User: A loop histidine, met by both antibody chains, marks this site on a DUF1036 domain-containing protein from a Vulcanimicrobiota bacterium.

Target: MKLGLITALAALVLGASLYPSPAAAAFTVCNSTTYGVVNVAYAVTWRDSNNQPYGESQGWWAIDPDTCKIILKNDISAYTVYIYAFANSDPTNRWWGGTNNYCLDPHLKFLYHGDAMDAPCNAGKSFGMRYIDTGSQSTYTYYLYN

Starting antibody Fv: VH: EVKLHQSGAELVNPGASVKISCKAPGYDVTRFYVEWVKQRPGHGLEWIGEILSYYGIINYNEKFKDKATFTADTSSNTAYMQLSSLTSDDSAVYYCAKNSFDYWGQGTTVTVSS VL: DIELTQSPSSMYASLGERVTITCKASQDIQNWLNWFQQKPGKSPKTLIYHAAMLDDGVPSRFSGSGSGQDYSLIISSLEFEDMGIYYCLQSDDTSYTFGGGTKLELK

Folding the sequences together gives this model.
């Protein structure tokens, strides 16, 4: 919408920018599945002012049934967002992904910068990830379901 | 198969320092986590820490933060662990590993003389 | 620090026998437990990650189970090449911790 006018400057809006308010600029994943705890990783790509591509991947967040977690605490409006998730109860058969390959670490918690986009992966292993259409919003909530 | 190559065995005096190298031919060693692990007979494996040099990320196991120092050299494409102020407790086999233990080096035996 | 207690510390088993090795964590590690095999004179090799996920190229006789604080590595039918030392590792905390190891010997 147009927060530009509400102009975060002097008005009440400034309070939001000074306080940790992840809901205002975050990517959130909710576990609405019946499979128990779900582990989630993200990958994001963006371009800098010179149109050069960058990427990042990070995991893993364990999300309890019927709860949500913020997995990226940034304004995501400039990001292309991808996820991969799997259920603790049945990792082989209960996973959420897609056809967009990025590098994740299946063994340990991780944070990969630039090398998230390597093909073949220099760090981690290649996973087919699910594209999330955030509509270029600065904040977004994605729901995992059966 | 990824092969990590470590420097050879070291026999050193107490109080000295030693520097172990780790290479991954065909890969940029600064762009993945290099893990360092200690193995003593009867004590199993101990995680020393990790470095992701390209992004300036270094994490030490608190137990080893005053013992070990990690570096990497972009021009030689080599990661290093330096162990300082050596004692007999530092006599061990030391491993490097890639991608949080996906691939391991062959190990470097360090023996601290009495 | 998260402590891992492996049991047994060593054992003998016959070819074809079902072998179970356990690893108990001092707190819930949310299935972030890996199993490694170290054959004599060799570096460790990953067998299982995230409690139950078989790593690429690992024989199907290996499996992992457990949750919370209690985890197991299972070899359904022991083969000669399975001799060696087995380690668990927790990766729930960024300060990783290995178990003490289990030496598996034939006969």
């Amino acid at each position: 919408m147009k927060l530009g006018l509400i102009t975060a400057l002097a008005a009440l809006v400034l309070g939001a920018s000074l306080y940790p308010s992840p809901a205002a600029a975050a990517f959130t994943v909710c576990n609405s599945t019946t499979y128990g705890v779900v582990n989630v990783a993200y990958a994001v790509t963006w371009r800098d002012s010179n149109n050069q591509p960058y990427g990042e991947s990070q995991g893993w967040w364990a999300i309890d049934p019927d709860t949500c977690k913020i997995i990226l605490k940034n304004d995501i409006s400039a990001y292309t967002v991808y996820i991969y998730a799997f259920a603790n109860s049945d990792p082989t058969n209960r996973w959420w992904g897609g056809t967009n390959n990025y590098c994740l670490d299946p063994h340990l918690k991780f944070l990969y910068h630039g090398d998230a986009m390597d093909a073949p992966c220099n760090a981690g292993k290649s996973f087919g990830m699910r594209y999330i259409d955030t509509g270029s919003q600065s904040t977004y909530t994605y729901y995992l379901y059966n | 198969e990824v092969k990590l190559h470590q420097s050879g065995a070291e026999l050193v005096n107490p109080g000295a320092s030693v520097k172990i190298s780790c290479k991954a031919p065909g890969y940029d060693v600064t762009r993945f986590y290099v893990e360092w692990v200690k193995q003593r007979p009867g004590h199993g494996l101990e995680w020393i820490g990790e470095i992701l040099s390209y992004y300036g990320i270094i994490n030490y196991n608190e137990k080893f933060k005053d013992k070990a120092t990690f570096t990497a050299d972009t021009s030689s494409n080599t990661a290093y662990m330096q162990l300082s102020s050596l004692t007999s407790d530092d006599s061990a086999v030391y491993y490097c590993a890639k991608n949080s233990f996906d691939y391991w080096g062959q190990g470097t035996t360090v023996t601290v003389s009495s | 620090d998260i402590e891992l207690t492996q049991s047994p510390s060593s054992m003998y088993a016959s070819l074809g026998e079902r072998v179970t090795i356990t690893c108990k964590a001092s707190q819930d590690i949310q299935n972030w437990l890996n199993w490694f095999q170290q054959k004599p004179g060799k570096s460790p090799k990953t067998l299982i990650y995230h409690a139950a996920m078989l790593d690429d190229g690992v024989p199907s006789r290996f499996s992992g189970s457990g949750s919370g604080q209690d985890y197991s590595l299972i070899i359904s039918s022991l083969e000669f090449e399975d001799m060696g030392i087995y380690y668990c590792l927790q990766s729930d905390d960024t300060s990783y911790t290995f178990g003490g190891g289990t030496k598996l010997e034939l006969k």

How is that histidine held?

Advisor: Target H107 meets D102 of the heavy chain (HC) and W32, N34 and Y49 of the light chain (LC). Numbering is sequential along each chain, and residues without a chain label are the target's. All structures and binding effects here are predicted rather than measured.

User: The first candidate has R to H at HC position 31 and H to Y at LC position 50. The arginine contacts D115 and N122; the original histidine hydrogen-bonds to N39 and N88 and rests against F86. Would this be a predicted improvement?

Advisor: No, a large setback. No reliable pose emerges, so contacts cannot explain it, and neither replacement can be blamed alone.

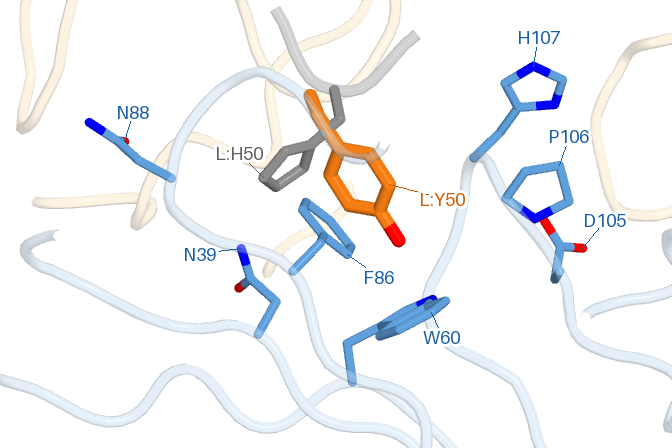
H to Y at LC position 50 near N39, F86 and N88, with the old side chain gray, the new orange and target residues blue. Throughout, dashed lines are the polar contacts of just the one model drawn; the discussion ignores those that don't recur across predictions.

User: LC M53 lies against P91. Does M to S at position 53 bring stronger predicted binding?

Advisor: No, binding weakens, and the pose is uncertain. Small, polar serine may give up a useful nonpolar contact.

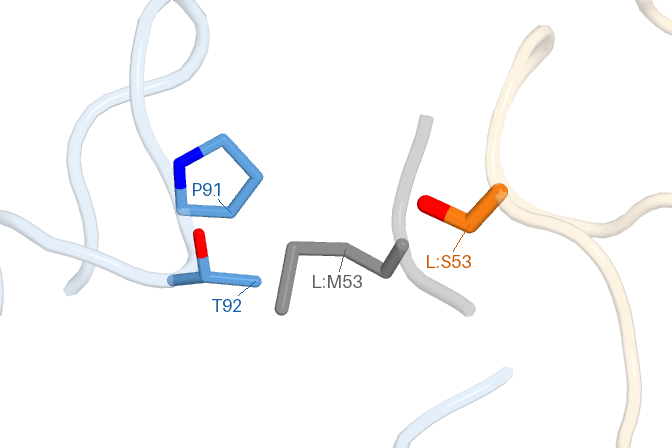
M to S at LC position 53, beside P91 and T92.

User: LC Y49 covers P106 and H107, and LC S91 touches L108. With Y to L at position 49 and S to N at position 91, would modelled binding strengthen?

Advisor: No, it would weaken greatly. There is no dependable structure to show why, and the two effects cannot be separated.

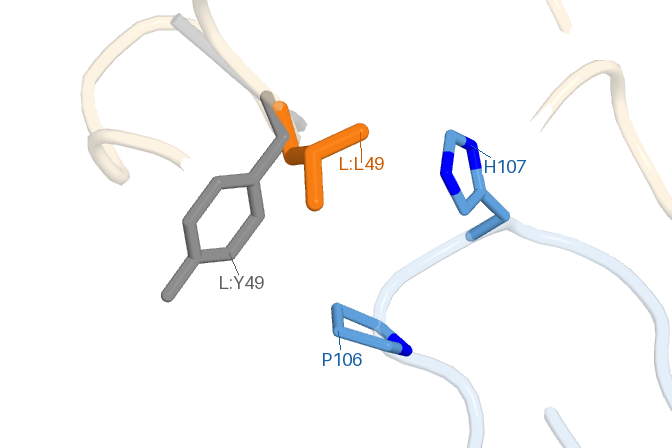
Y to L at LC position 49, beside P106 and H107.

User: LC D55 forms a salt bridge with K125. Evaluate D to E at position 55.

Advisor: Predicted affinity increases greatly, making this the current lead. Glutamate keeps the bridge and hydrogen-bonds to H107, which loses its bond to HC D102. The longer side chain may reach both partners with better geometry.

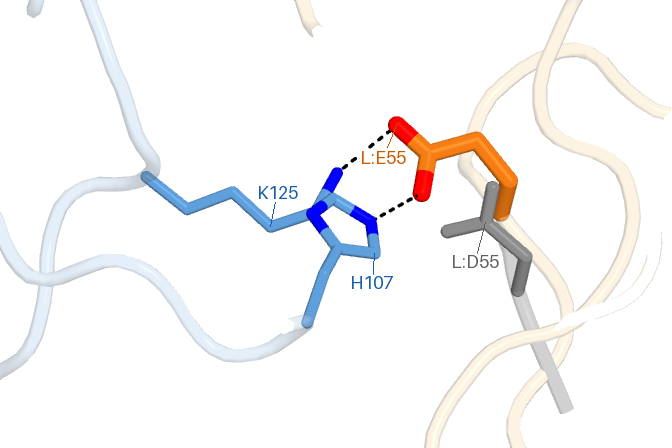
D to E at LC position 55, with H107 and K125.

User: In this lead, HC R31 only grazes H113. Does binding survive R to E at position 31 intact?

Advisor: Yes, and it is predicted to improve greatly, so this becomes the current lead. The glutamate sits near the similarly charged D115, which does not explain the gain. Elsewhere, HC K98 meets A123, LC N31 bonds to the N88 backbone, and HC S100 leaves L108.

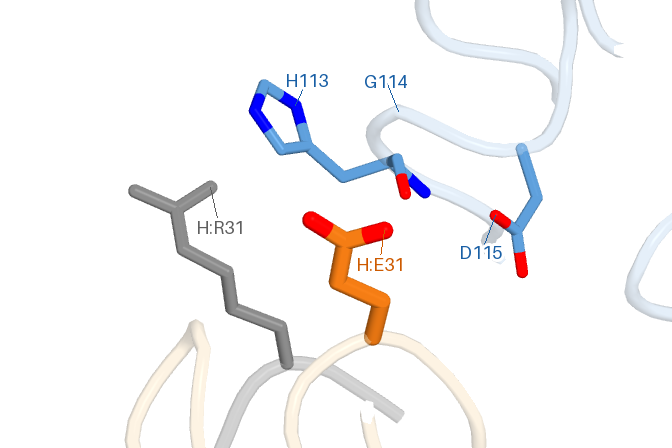
R to E at HC position 31, near H113, G114 and D115.

User: HC E31 neighbours D115, while HC Y55 hydrogen-bonds to E56 and touches L111 and H113. Does E to V at position 31, with Y to F at position 55, raise, lower or preserve predicted binding?

Advisor: It lowers it. Valine only brushes H113 and D115, and phenylalanine keeps the packing without the hydrogen bond, although HC N99 gains one to Y112. Losing either the hydroxyl or the carboxylate could be responsible.

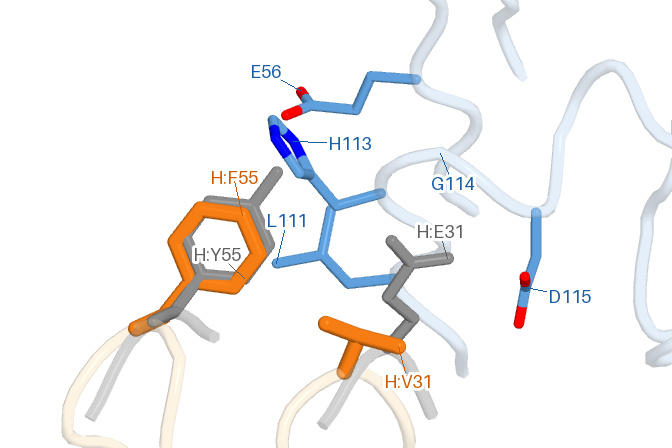
Y to F at HC position 55 and E to V at HC position 31, with E56, L111, H113 and D115.

User: Would E to K at HC position 31, next to acidic D115, improve on the current lead?

Advisor: No, it is a predicted setback. Lysine makes only glancing contact with H113 and D115, so opposite charges apparently need more than proximity to help here.

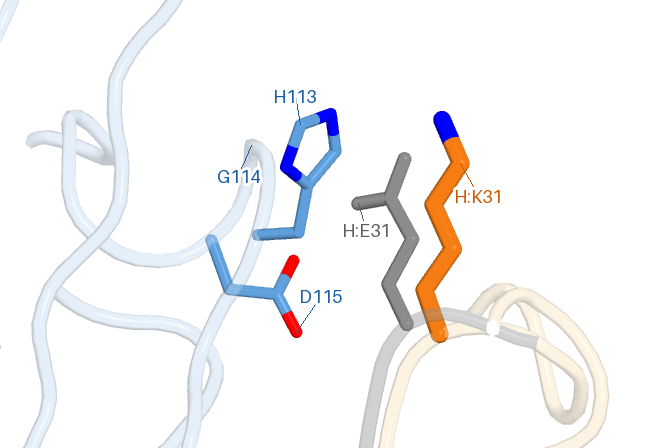
E to K at HC position 31, near H113 and D115.

User: LC N31 hydrogen-bonds to the N88 backbone. Does N to D at position 31 strengthen binding?

Advisor: No, computed binding weakens sharply. Aspartate touches N88 without that bond, and HC N99 loses contact with Y112. The site probably needs the amide as a hydrogen donor, a role a carboxylate cannot fill.

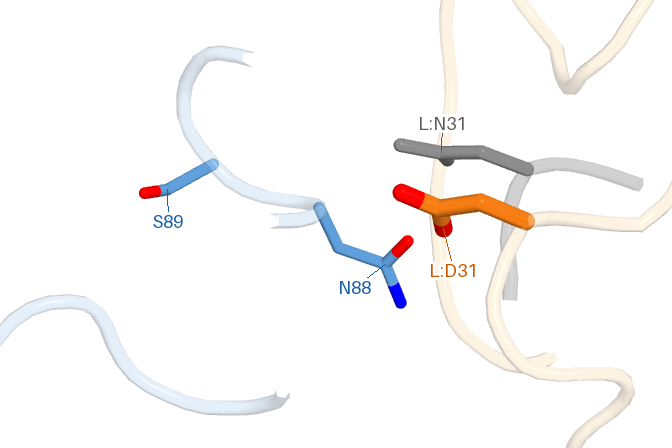
N to D at LC position 31, beside N88 and S89.

User: LC W32 nestles against W60, F86, H107 and L108. With W to F at position 32, would binding get stronger?

Advisor: No, it is expected to become much weaker. Phenylalanine retains only W60, and HC contacts with Y112, H113 and A123 disappear. The smaller ring seems unable to span this patch.

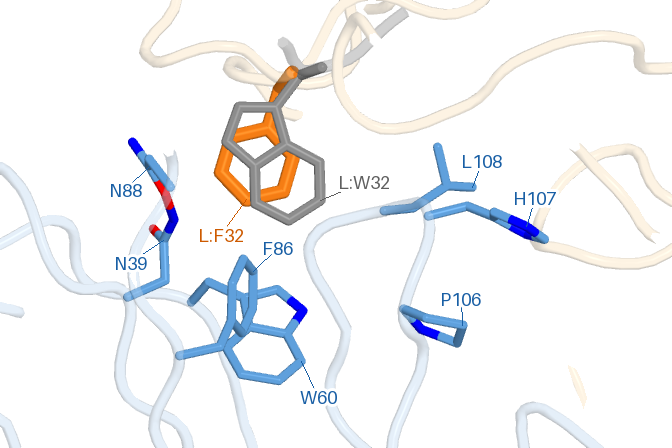
W to F at LC position 32, among W60, F86, H107 and L108.

User: Evaluate N to L at LC position 31 with D to E at LC position 56. The asparagine bonds to the N88 backbone, and the aspartate pairs with K125.

Advisor: Predicted affinity decreases steeply. Leucine touches N88 without bonding, and glutamate finds no stable partner. Despite some new packing elsewhere, LC Q30 and LC S91 lose hydrogen bonds too. Either replacement could be disrupting this polar network.

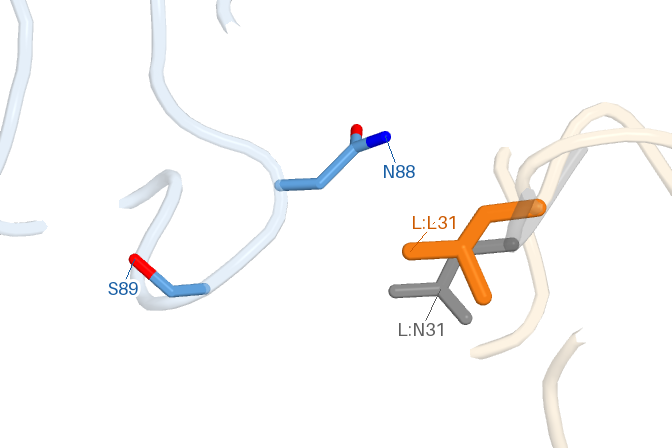
N to L at LC position 31, beside N88 and S89.

User: LC Q30 bonds to N88 through its own backbone. Does binding survive Q to H at position 30?

Advisor: Yes, it is predicted to stay about the same, and the current lead stands. Histidine makes the same backbone bond, which probably explains the tolerance.

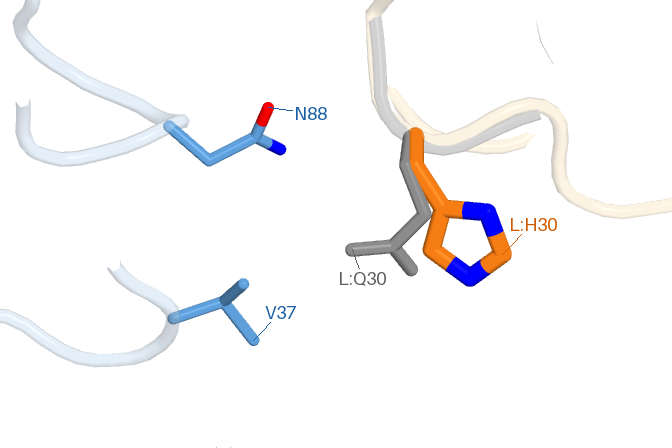
Q to H at LC position 30, near V37 and N88.

User: HC S100 rests against H107. Does S to W at position 100 raise, lower or preserve modelled binding?

Advisor: It lowers it greatly. Tryptophan bonds to H107 and presses against it and L108, but HC F101 loses L108 and LC N34 loses its bond to the H107 backbone. The large ring may crowd out its neighbours.

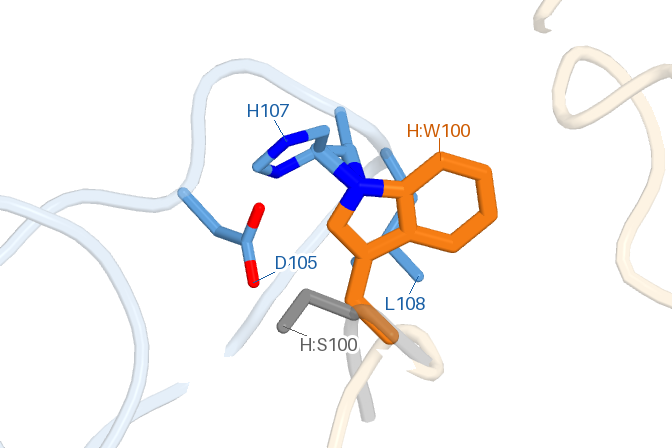
S to W at HC position 100, with D105, H107 and L108.

User: For that same serine beside H107, would S to I at HC position 100 improve the current lead?

Advisor: No, the prediction is a lateral change, so serine stays. Isoleucine just skims L108. New hydrogen bonds to Y112 from HC Y55 and HC N99 may offset contacts lost at H107, A123 and K125.

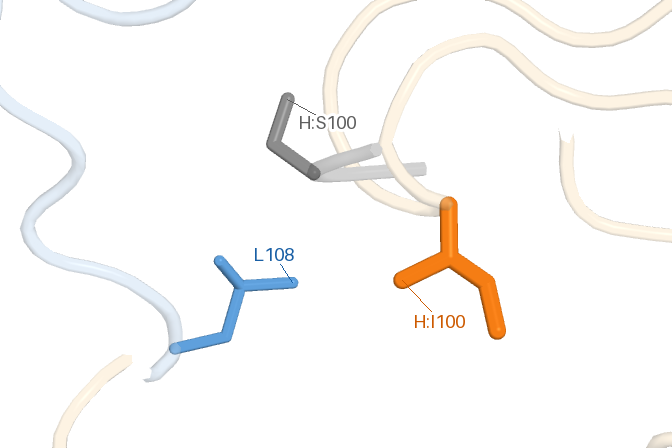
S to I at HC position 100 near L108, with the old binder overlaid on the new pose.

User: HC Y27 leans on N122, and HC E31 lies near D115. Does Y to S at position 27, with E to K at position 31, strengthen binding?

Advisor: No, predicted binding weakens. Serine scarcely reaches N122, lysine lies against H113, and HC Y55 gains a bond to H113. Lysine alone is already a setback, so the serine's effect is unclear.

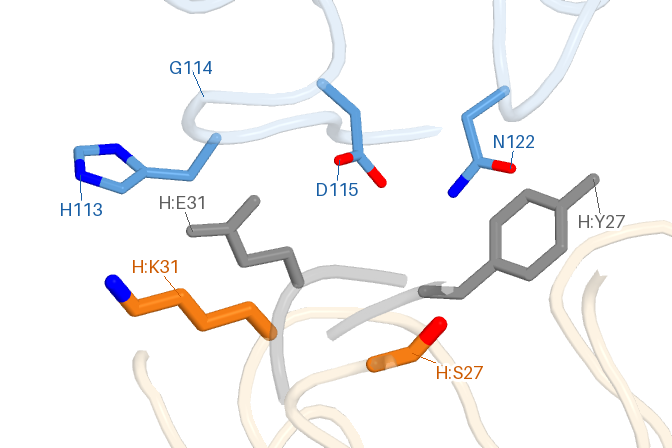
E to K at HC position 31 and Y to S at HC position 27, with H113, D115 and N122.

User: Suppose a candidate carries E to K at HC position 31, near D115, and E to D at LC position 55, which holds H107 and K125. Would it bind more strongly?

Advisor: No, modelled binding would weaken greatly. Lysine hardly meets D115, while aspartate keeps both partners. Bonds to H113 and N39 appear elsewhere, but LC Y49 loses K125 and LC S91 loses the H107 backbone. The drop exceeds that for lysine alone, suggesting that length matters at LC position 55 even when its partners are unchanged.

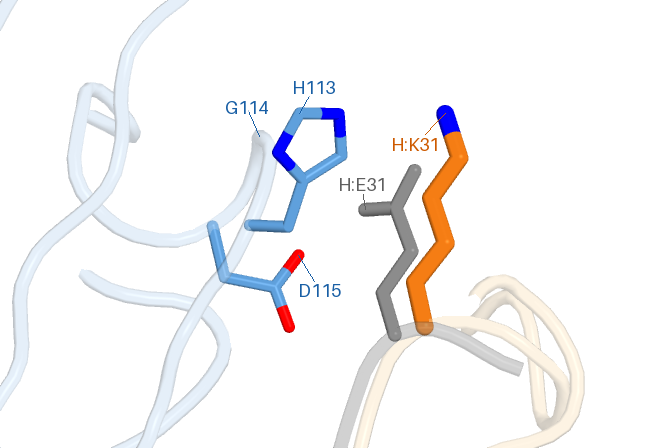
E to K at HC position 31, near H113, G114 and D115.

User: HC L52 touches L111, and HC N99 touches Y112. Evaluate L to N at position 52 with N to I at position 99.

Advisor: Predicted affinity increases, and this becomes the current lead. Asparagine hydrogen-bonds to the L111 backbone, and isoleucine settles against L108. HC T30 and HC E31 gain backbone bonds to H113, while HC Y54 loses its bond there, HC K98 leaves A123 and HC F101 leaves L108. Matching an amide to backbone and a hydrocarbon to leucine plausibly helps, though neither replacement can be credited alone.

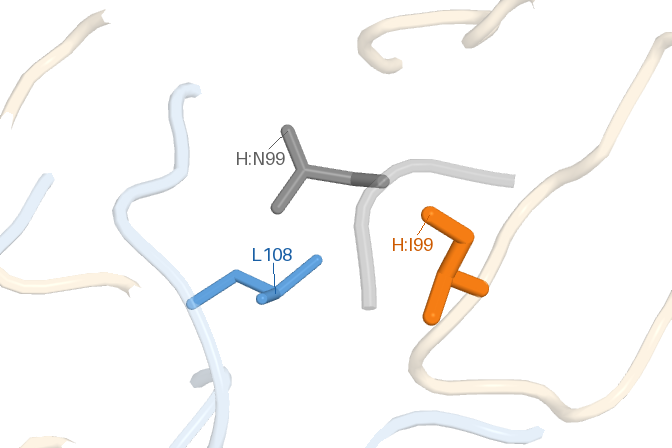
N to I at HC position 99 near L108, with the old binder overlaid on the new pose.

User: Which design is best overall?

Advisor: That last candidate, predicted to bind far better than the start. It carries D to E at LC position 55 and, on HC, R to E at position 31, L to N at position 52 and N to I at position 99.

Its sequence: VH: EVKLHQSGAELVNPGASVKISCKAPGYDVTEFYVEWVKQRPGHGLEWIGEINSYYGIINYNEKFKDKATFTADTSSNTAYMQLSSLTSDDSAVYYCAKISFDYWGQGTTVTVSS VL: DIELTQSPSSMYASLGERVTITCKASQDIQNWLNWFQQKPGKSPKTLIYHAAMLEDGVPSRFSGSGSGQDYSLIISSLEFEDMGIYYCLQSDDTSYTFGGGTKLELK

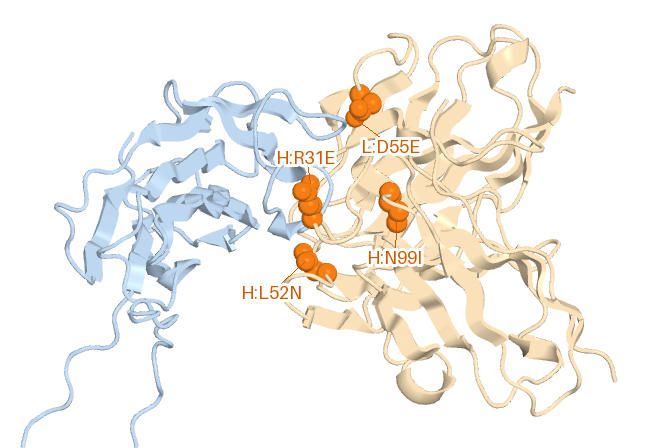
The final complex, with the target pale blue, the binder pale orange and changed side chains as orange spheres.

User: What does this target want from a binder?

Advisor: On LC, the predictions favor a broad tryptophan ring at position 32 against W60, F86 and H107, glutamate at 55 reaching H107 and K125, an amide at 31 for the N88 backbone, and methionine at 53 against P91.

On HC, they favor glutamate at 31, which in the final model bonds to the backbone of D115 and A116 despite the nearby negative charge. They also favor asparagine at 52 together with isoleucine at 99, facing L111 and L108.

They argue against positive charge at HC position 31, tryptophan at HC position 100, aspartate at LC position 31, and smaller side chains at LC positions 32, 53 and 55. Keeping LC Y49, LC H50, LC D56 and HC Y55 also looks prudent, though that evidence comes only from paired replacements.